# Shaping a nanobody against a PilZ domain-containing protein

A methionine, its flexible sulfur-bearing side chain projecting from a strand, marked the site studied on a PilZ domain-containing protein from Bacillales. Isoleucines extended this nonpolar surface, and charged and polar residues accompanied it. All structures and outcomes described here were predicted by computation, and none was measured experimentally.

Target sequence: MIQYGSEQVTQLRFMTFIPRLELRDDQWVDIELRMIVDQATPVPDGLIDLTALVICTHSGVIAQIVPLDEGCDCEFQFTSDEKEQIRAYIESAEIQTQIANLSIG

Starting nanobody: QLQLVESGGGLVQPGGSLRLSCEASGSTSGIVLTAWYRQAPGKQRELVAWIDSGGTTNYADSVKGRFTISRDNAKNTVYLQMNSLRPEDTAIYYCAAVDERDYRLRQHWGKGTPVTVSS

Modelled complex:
Amino acid sequence: MIQYGSEQVTQLRFMTFIPRLELRDDQWVDIELRMIVDQATPVPDGLIDLTALVICTHSGVIAQIVPLDEGCDCEFQFTSDEKEQIRAYIESAEIQTQIANLSIG
Amino acid sequence: QLQLVESGGGLVQPGGSLRLSCEASGSTSGIVLTAWYRQAPGKQRELVAWIDSGGTTNYADSVKGRFTISRDNAKNTVYLQMNSLRPEDTAIYYCAAVDERDYRLRQHWGKGTPVTVSS
Repeated sequence: MIQYGSEQVTQLRFMTFIPRLELRDDQWVDIELRMIVDQATPVPDGLIDLTALVICTHSGVIAQIVPLDEGCDCEFQFTSDEKEQIRAYIESAEIQTQIANLSIG
Repeated sequence: QLQLVESGGGLVQPGGSLRLSCEASGSTSGIVLTAWYRQAPGKQRELVAWIDSGGTTNYADSVKGRFTISRDNAKNTVYLQMNSLRPEDTAIYYCAAVDERDYRLRQHWGKGTPVTVSS
């Protein structure tokens, strides 16, 4: 994770995720990820309850990946490696099937 | 309350095998992931393997092909089968579990079981 105004970068390893998918509107699907983090790569101090908001199209194309703390915007960003771990999970067959089923309704 | 008890550690010769057990008791229905960690003297605790509620498994490169994680849901027990043991596998082995009902997804830890691989 990258903290605004900090020179230090930490790299989180995600073990797995607990997703919650919701329709936002006719264009967007929101996926809130709770993340199980490897204890060898602890979440930085200053984060209380880290989650990821992933914004996708109804076809499962990722538009945005945003870190949240206690459900709100925070002073951290994901590294490109952390985003790739999240992207790989969202692009899995299981999650893509859930996105497609949510749109069919 | 979730409680974890490790067992099956001991002294074994190089090339030998051990099976570790992690028995969960109390409020177990929310467990979504169980992991084995190990800590050698003077080293950081490291992830060895995990199994999730769907049966997906993961292994550290150092143990892949030698160790197997498995689960018996009827016994609320997760196993770590350790084969082809090496002196570098010597550590205290810890079981950790994550309950999805904990909004922080904190890992609950056992007390550990020591494993010594030595001639």

Residues were numbered sequentially along each chain, not by an antibody scheme. Initially, the binder's Leu33, Leu47, Trp50 and Val98 covered target Met15 and Ile36, while its CDR3 loop also reached target Ile18, Arg34, Gln39 and Asp49.

## 1. R104K

R104K was computed to be favorable and became the running best. In CDR3, the old arginine had only grazed target Ile48, and the lysine only grazed target Arg34. The benefit was probably indirect: binder Glu100 formed a salt bridge with Arg34, and binder Tyr103 left target Asp49 and took over backbone hydrogen bonding to Arg34 from Glu100 and Asp102.

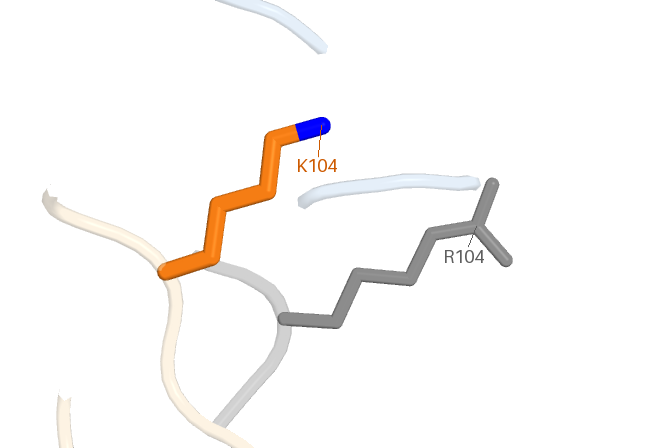
R104K is overlaid with the old side chain gray and the new orange; target residues, blue elsewhere, are too distant to appear. The close-ups each come from a single predicted structure, whose polar contacts are dashed; the text goes by what most predictions agree on, which may be fewer bonds.

## 2. E100Y

E100Y left predicted binding essentially unchanged and was not kept. This CDR3 position exchanged its salt bridge for packing against target Ile18 and Arg34, while binder Leu105 shifted from target Ile18 to Ile36. The ring's contacts may have offset the lost charge pair.

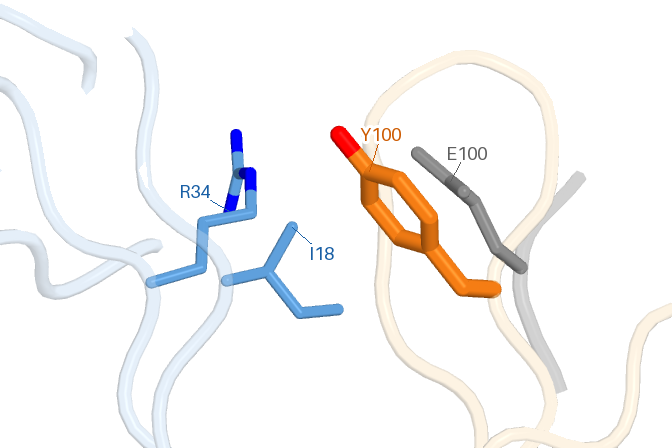
E100Y is shown with target Ile18 and Arg34.

## 3. W50E

The W50E variant was expected to be a far weaker binder than the running best. Trp50 in CDR2 had rested on target Met15, and the variant could not be placed reliably. A charged carboxylate was presumably a poor substitute for an aromatic face beside methionine.

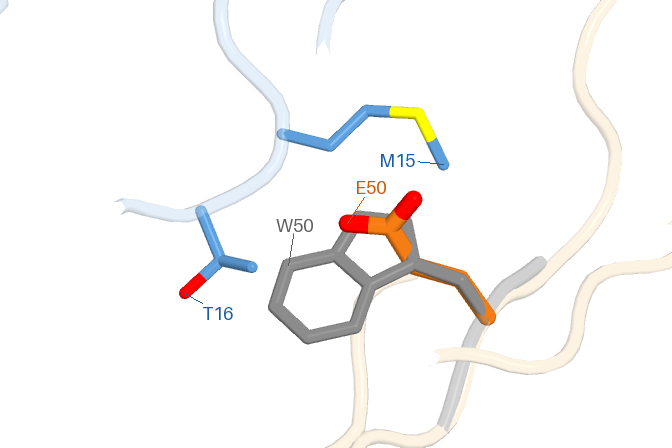
W50E is superimposed on the earlier pose beside target Met15 and Thr16.

## 4. L105D

L105D underperformed badly in silico. The CDR3 leucine had packed against target Ile18, whereas aspartate merely brushed target Gln39. The binder also lost its salt bridge and backbone hydrogen bond to target Arg34, suggesting that a charge at this nonpolar contact displaced the loop.

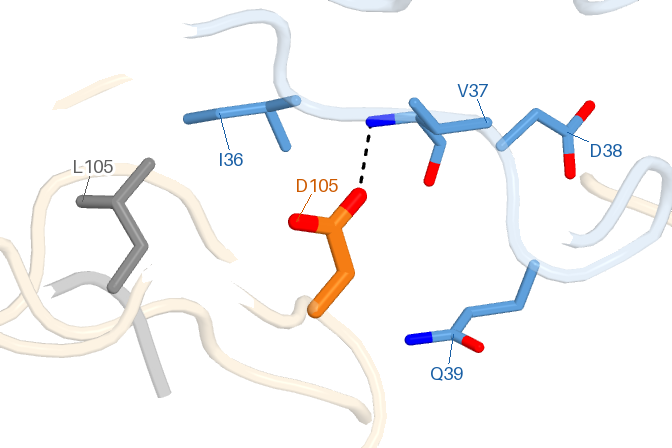
L105D is overlaid beside target Ile36, Val37, Asp38 and Gln39.

## 5. W50M, E100Q and Y103S

Together, W50M, E100Q and Y103S were far inferior by the score. They replaced the binder's ring on target Met15 and both its polar partners for target Arg34. No dependable pose emerged, and the loss could not be assigned to one mutation.

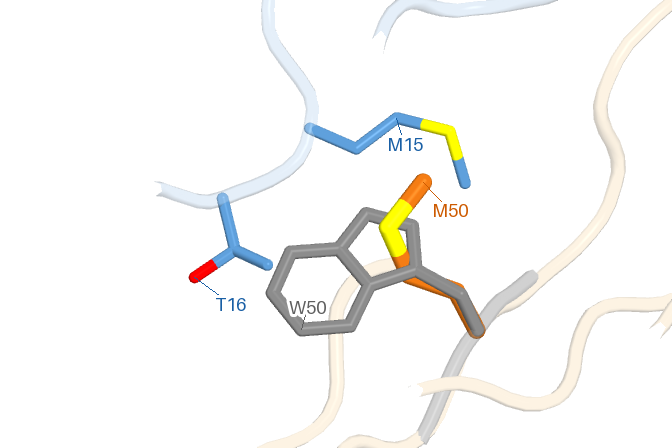
W50M is superimposed on the earlier pose near target Met15 and Thr16.

## 6. V32R

Predicted binding was weaker with V32R. The CDR1 valine had lightly touched target Ile18 and Ile36. Arginine packed against Ile18, but the salt bridge from binder Glu100 to target Arg34 disappeared, perhaps disturbed by the added positive charge.

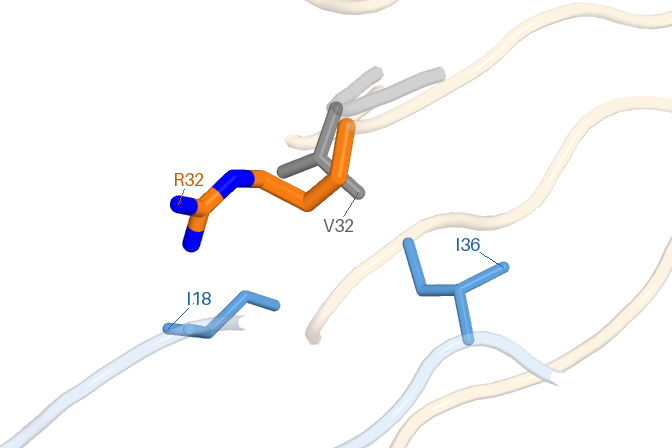
V32R appears with target Ile18 and Ile36.

## 7. Q107E

Q107E was computed to be unfavorable. The CDR3 glutamine had lain against target Gln39; glutamate scarcely reached it, and binder Glu100 lost its salt bridge. Since the two side chains are similar in size, charge was the likelier cause.

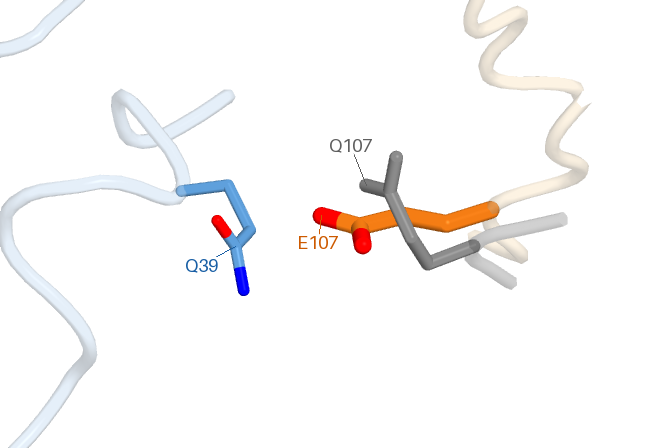
Q107E is drawn beside target Gln39.

## 8. L33V

The L33V variant underperformed the running best in silico. The CDR1 leucine had spanned target Met15, Thr16 and Ile36, but valine retained only Ile36. One carbon shorter, it apparently lacked the reach to cover both strands.

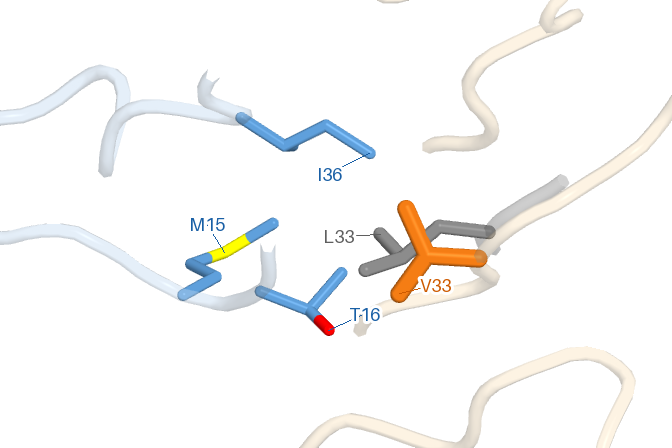
L33V is shown with target Met15, Thr16 and Ile36.

## 9. Q107S

With Q107S, predicted binding was far weaker. Serine gave up target Gln39 and found no lasting partner. Binder Leu33 also left target Ile36, and both polar links to target Arg34 vanished. New packing of binder Tyr103 against target Ile18 and Arg34 evidently did not compensate.

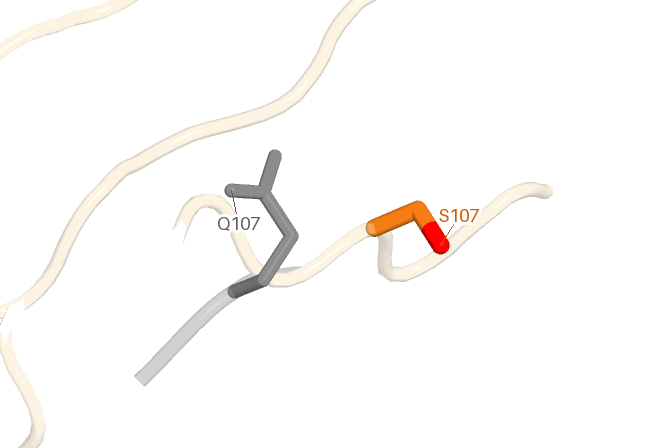
Q107S is shown with the old binder overlaid on the new pose.

## 10. Q107W

Q107W was expected to give a stronger binder and was carried forward with R104K. Where glutamine had met only target Gln39, tryptophan also covered target Met15 and Ile36. Its broad indole ring probably helped by joining the Gln39 loop to the hydrophobic strand surface.

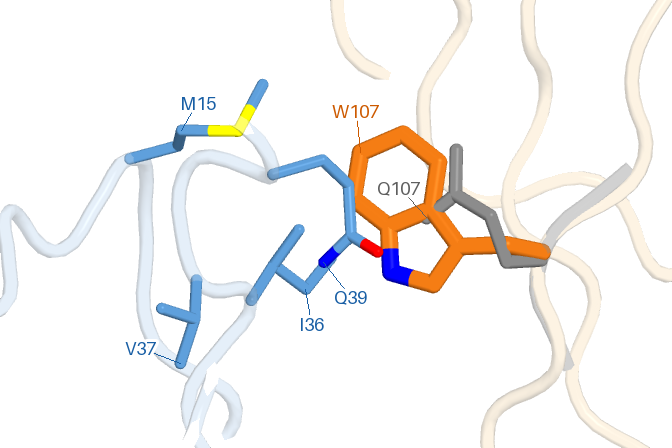
Q107W appears with target Met15, Ile36, Val37 and Gln39.

## 11. L33K, Y103R and L105I

The combination of L33K, Y103R and L105I was computed to be strongly unfavorable. In the running best, Leu33 had covered target Met15 and Ile36, Tyr103 had hydrogen-bonded to target Glu32 and Arg34, and Leu105 had met target Ile18. The variant had no trustworthy pose. Positive charges on the nonpolar patch and near Arg34 were plausible causes, though neither was isolated.

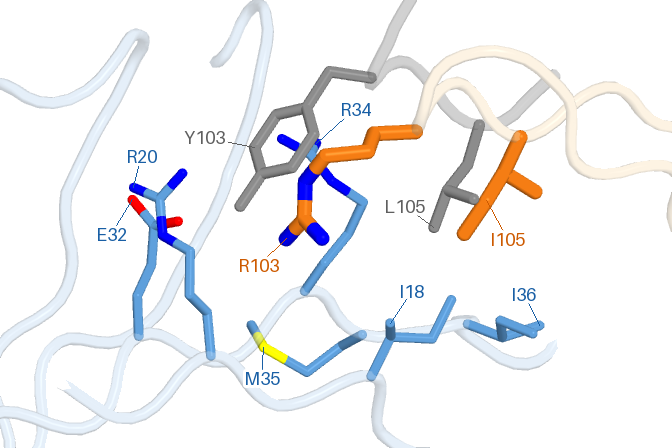
Y103R and L105I are shown with target residues including Ile18, Glu32 and Arg34.

## 12. V98P, D99E and Y103W

The variant carrying V98P, D99E and Y103W outperformed the running best in silico and replaced it. Within CDR3, proline kept valine's contact with target Ile36, and position 99 still had no consistent partner. Trp103 lacked tyrosine's hydrogen bond to target Glu32 but kept the backbone bond to Arg34 and spread over target Ile18, Arg20, Glu32, Leu33 and Arg34.

Binder Val32 settled against target Ile18 and Ile36, and binder Glu100 traded its salt bridge for packing on Ile18. Binder Trp50 and Leu105 lost target Thr16 and Ile18, respectively. Broader packing plausibly explained the gain, although no single mutation could be credited.

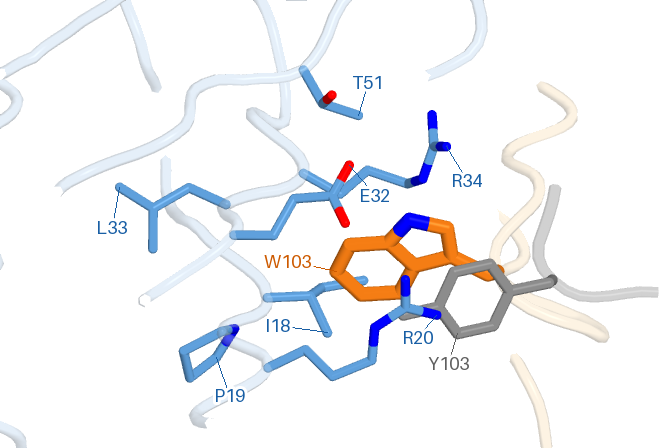
Y103W is drawn with target residues including Ile18, Arg20, Glu32, Leu33 and Arg34.

## 13. P98Y

P98Y was far inferior to the new running best by the score. Tyrosine still contacted target Ile36, but binder Val32 and Leu105 both lost that residue, and binder Trp103 lost target Leu33. The bulky ring may have crowded a space that accommodated valine or proline.

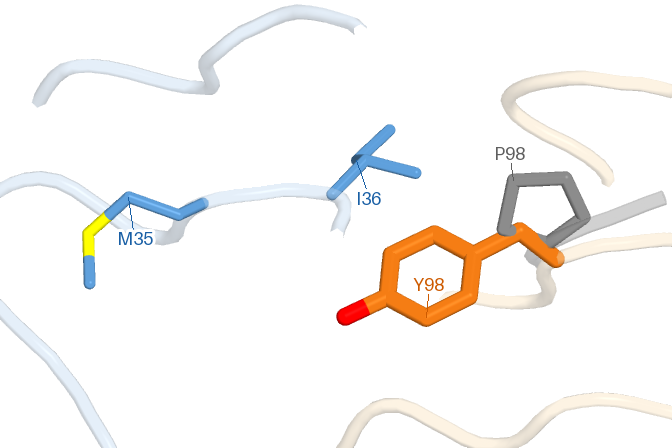
P98Y appears beside target Met35 and Ile36.

## 14. L33I

L33I was computed to be roughly neutral and was not retained. Isoleucine covered target Met15 and Ile36 as leucine had, consistent with their equal size. A new salt bridge between binder Lys104 and target Asp49 brought no evident net benefit.

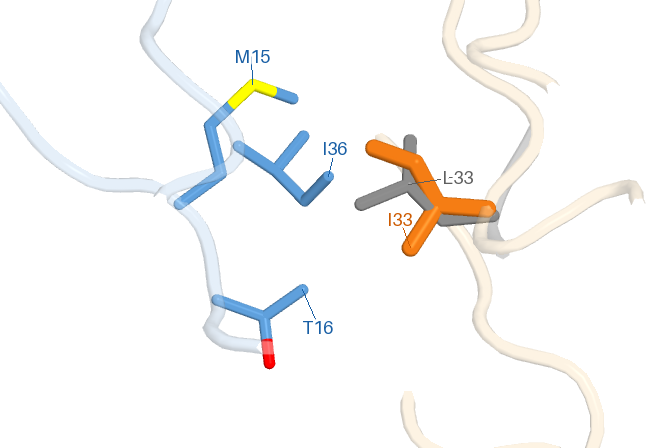
L33I is shown with target Met15, Thr16 and Ile36.

## 15. L33I, L105F and W107Y

Predicted binding was much weaker when L33I, L105F and W107Y were combined. Binder Ile33 preserved leucine's contacts, and Phe105 added target Ile18 to Arg34 and Ile36. Tyr107 kept target Gln39 and hydrogen-bonded to the target Val37 backbone, but relinquished Met15 and Ile36. Binder Glu100 and Trp103 lost target Ile18 and Leu33, respectively. Because L33I alone had been neutral, one or both aromatic mutations were probably responsible.

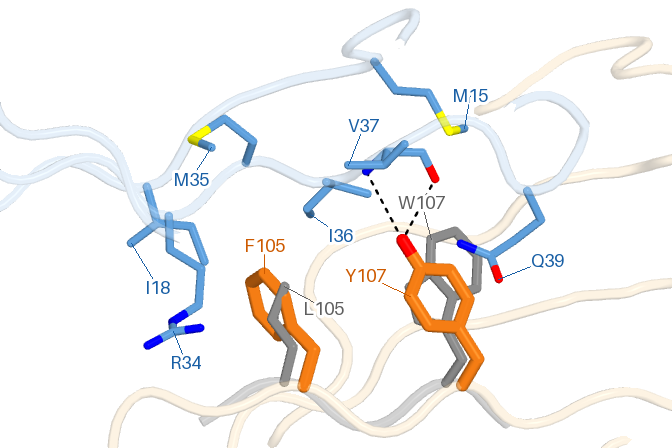
W107Y and L105F appear with target residues including Met15, Ile18, Ile36, Val37 and Gln39.

## 16. A35F, W50I and W107L

A35F, W50I and W107L together were expected to yield a far weaker binder. All three positions had faced target Met15, CDR1 Ala35 only marginally, and Trp107 had also covered target Ile36 and Gln39. No reliable pose was found, so contacts could not distinguish the loss of two tryptophans from possible crowding by phenylalanine.

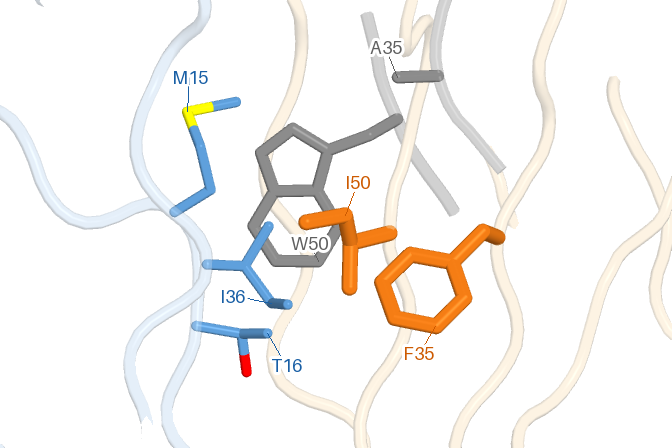
W50I and A35F are drawn with target Met15, Thr16 and Ile36.

## The final design and the target's preferences

Variant 12 was the overall best, carrying V98P, D99E, Y103W, R104K and Q107W. Its predicted binding was far stronger than that of the starting nanobody, and its interface was modelled with confidence.

Final sequence: QLQLVESGGGLVQPGGSLRLSCEASGSTSGIVLTAWYRQAPGKQRELVAWIDSGGTTNYADSVKGRFTISRDNAKNTVYLQMNSLRPEDTAIYYCAAPEERDWKLRWHWGKGTPVTVSS

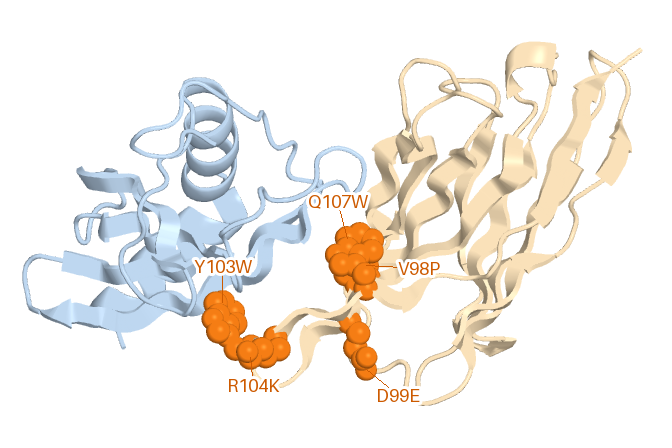
The final complex is shown with the target pale blue, the binder pale orange and the mutated side chains as orange spheres.

The predictions favored broad nonpolar coverage of target Met15, Ile18 and Ile36. On the binder, this meant tryptophan at 50 and 107, leucine or isoleucine at 33, leucine at 105, valine at 32 and a compact residue at 98. Tryptophan at 103, introduced only alongside other mutations, extended the packing and kept a backbone hydrogen bond to target Arg34, while the salt bridge to that arginine was dispensable. The binder's framework Tyr37, Leu47 and Trp109 contacted the target's Asp38–Gln39 loop but were never varied.

The predictions disfavored the charges tried at binder positions 32, 50, 105 and 107, shorter side chains at 33 and 107, and a bulky ring at 98.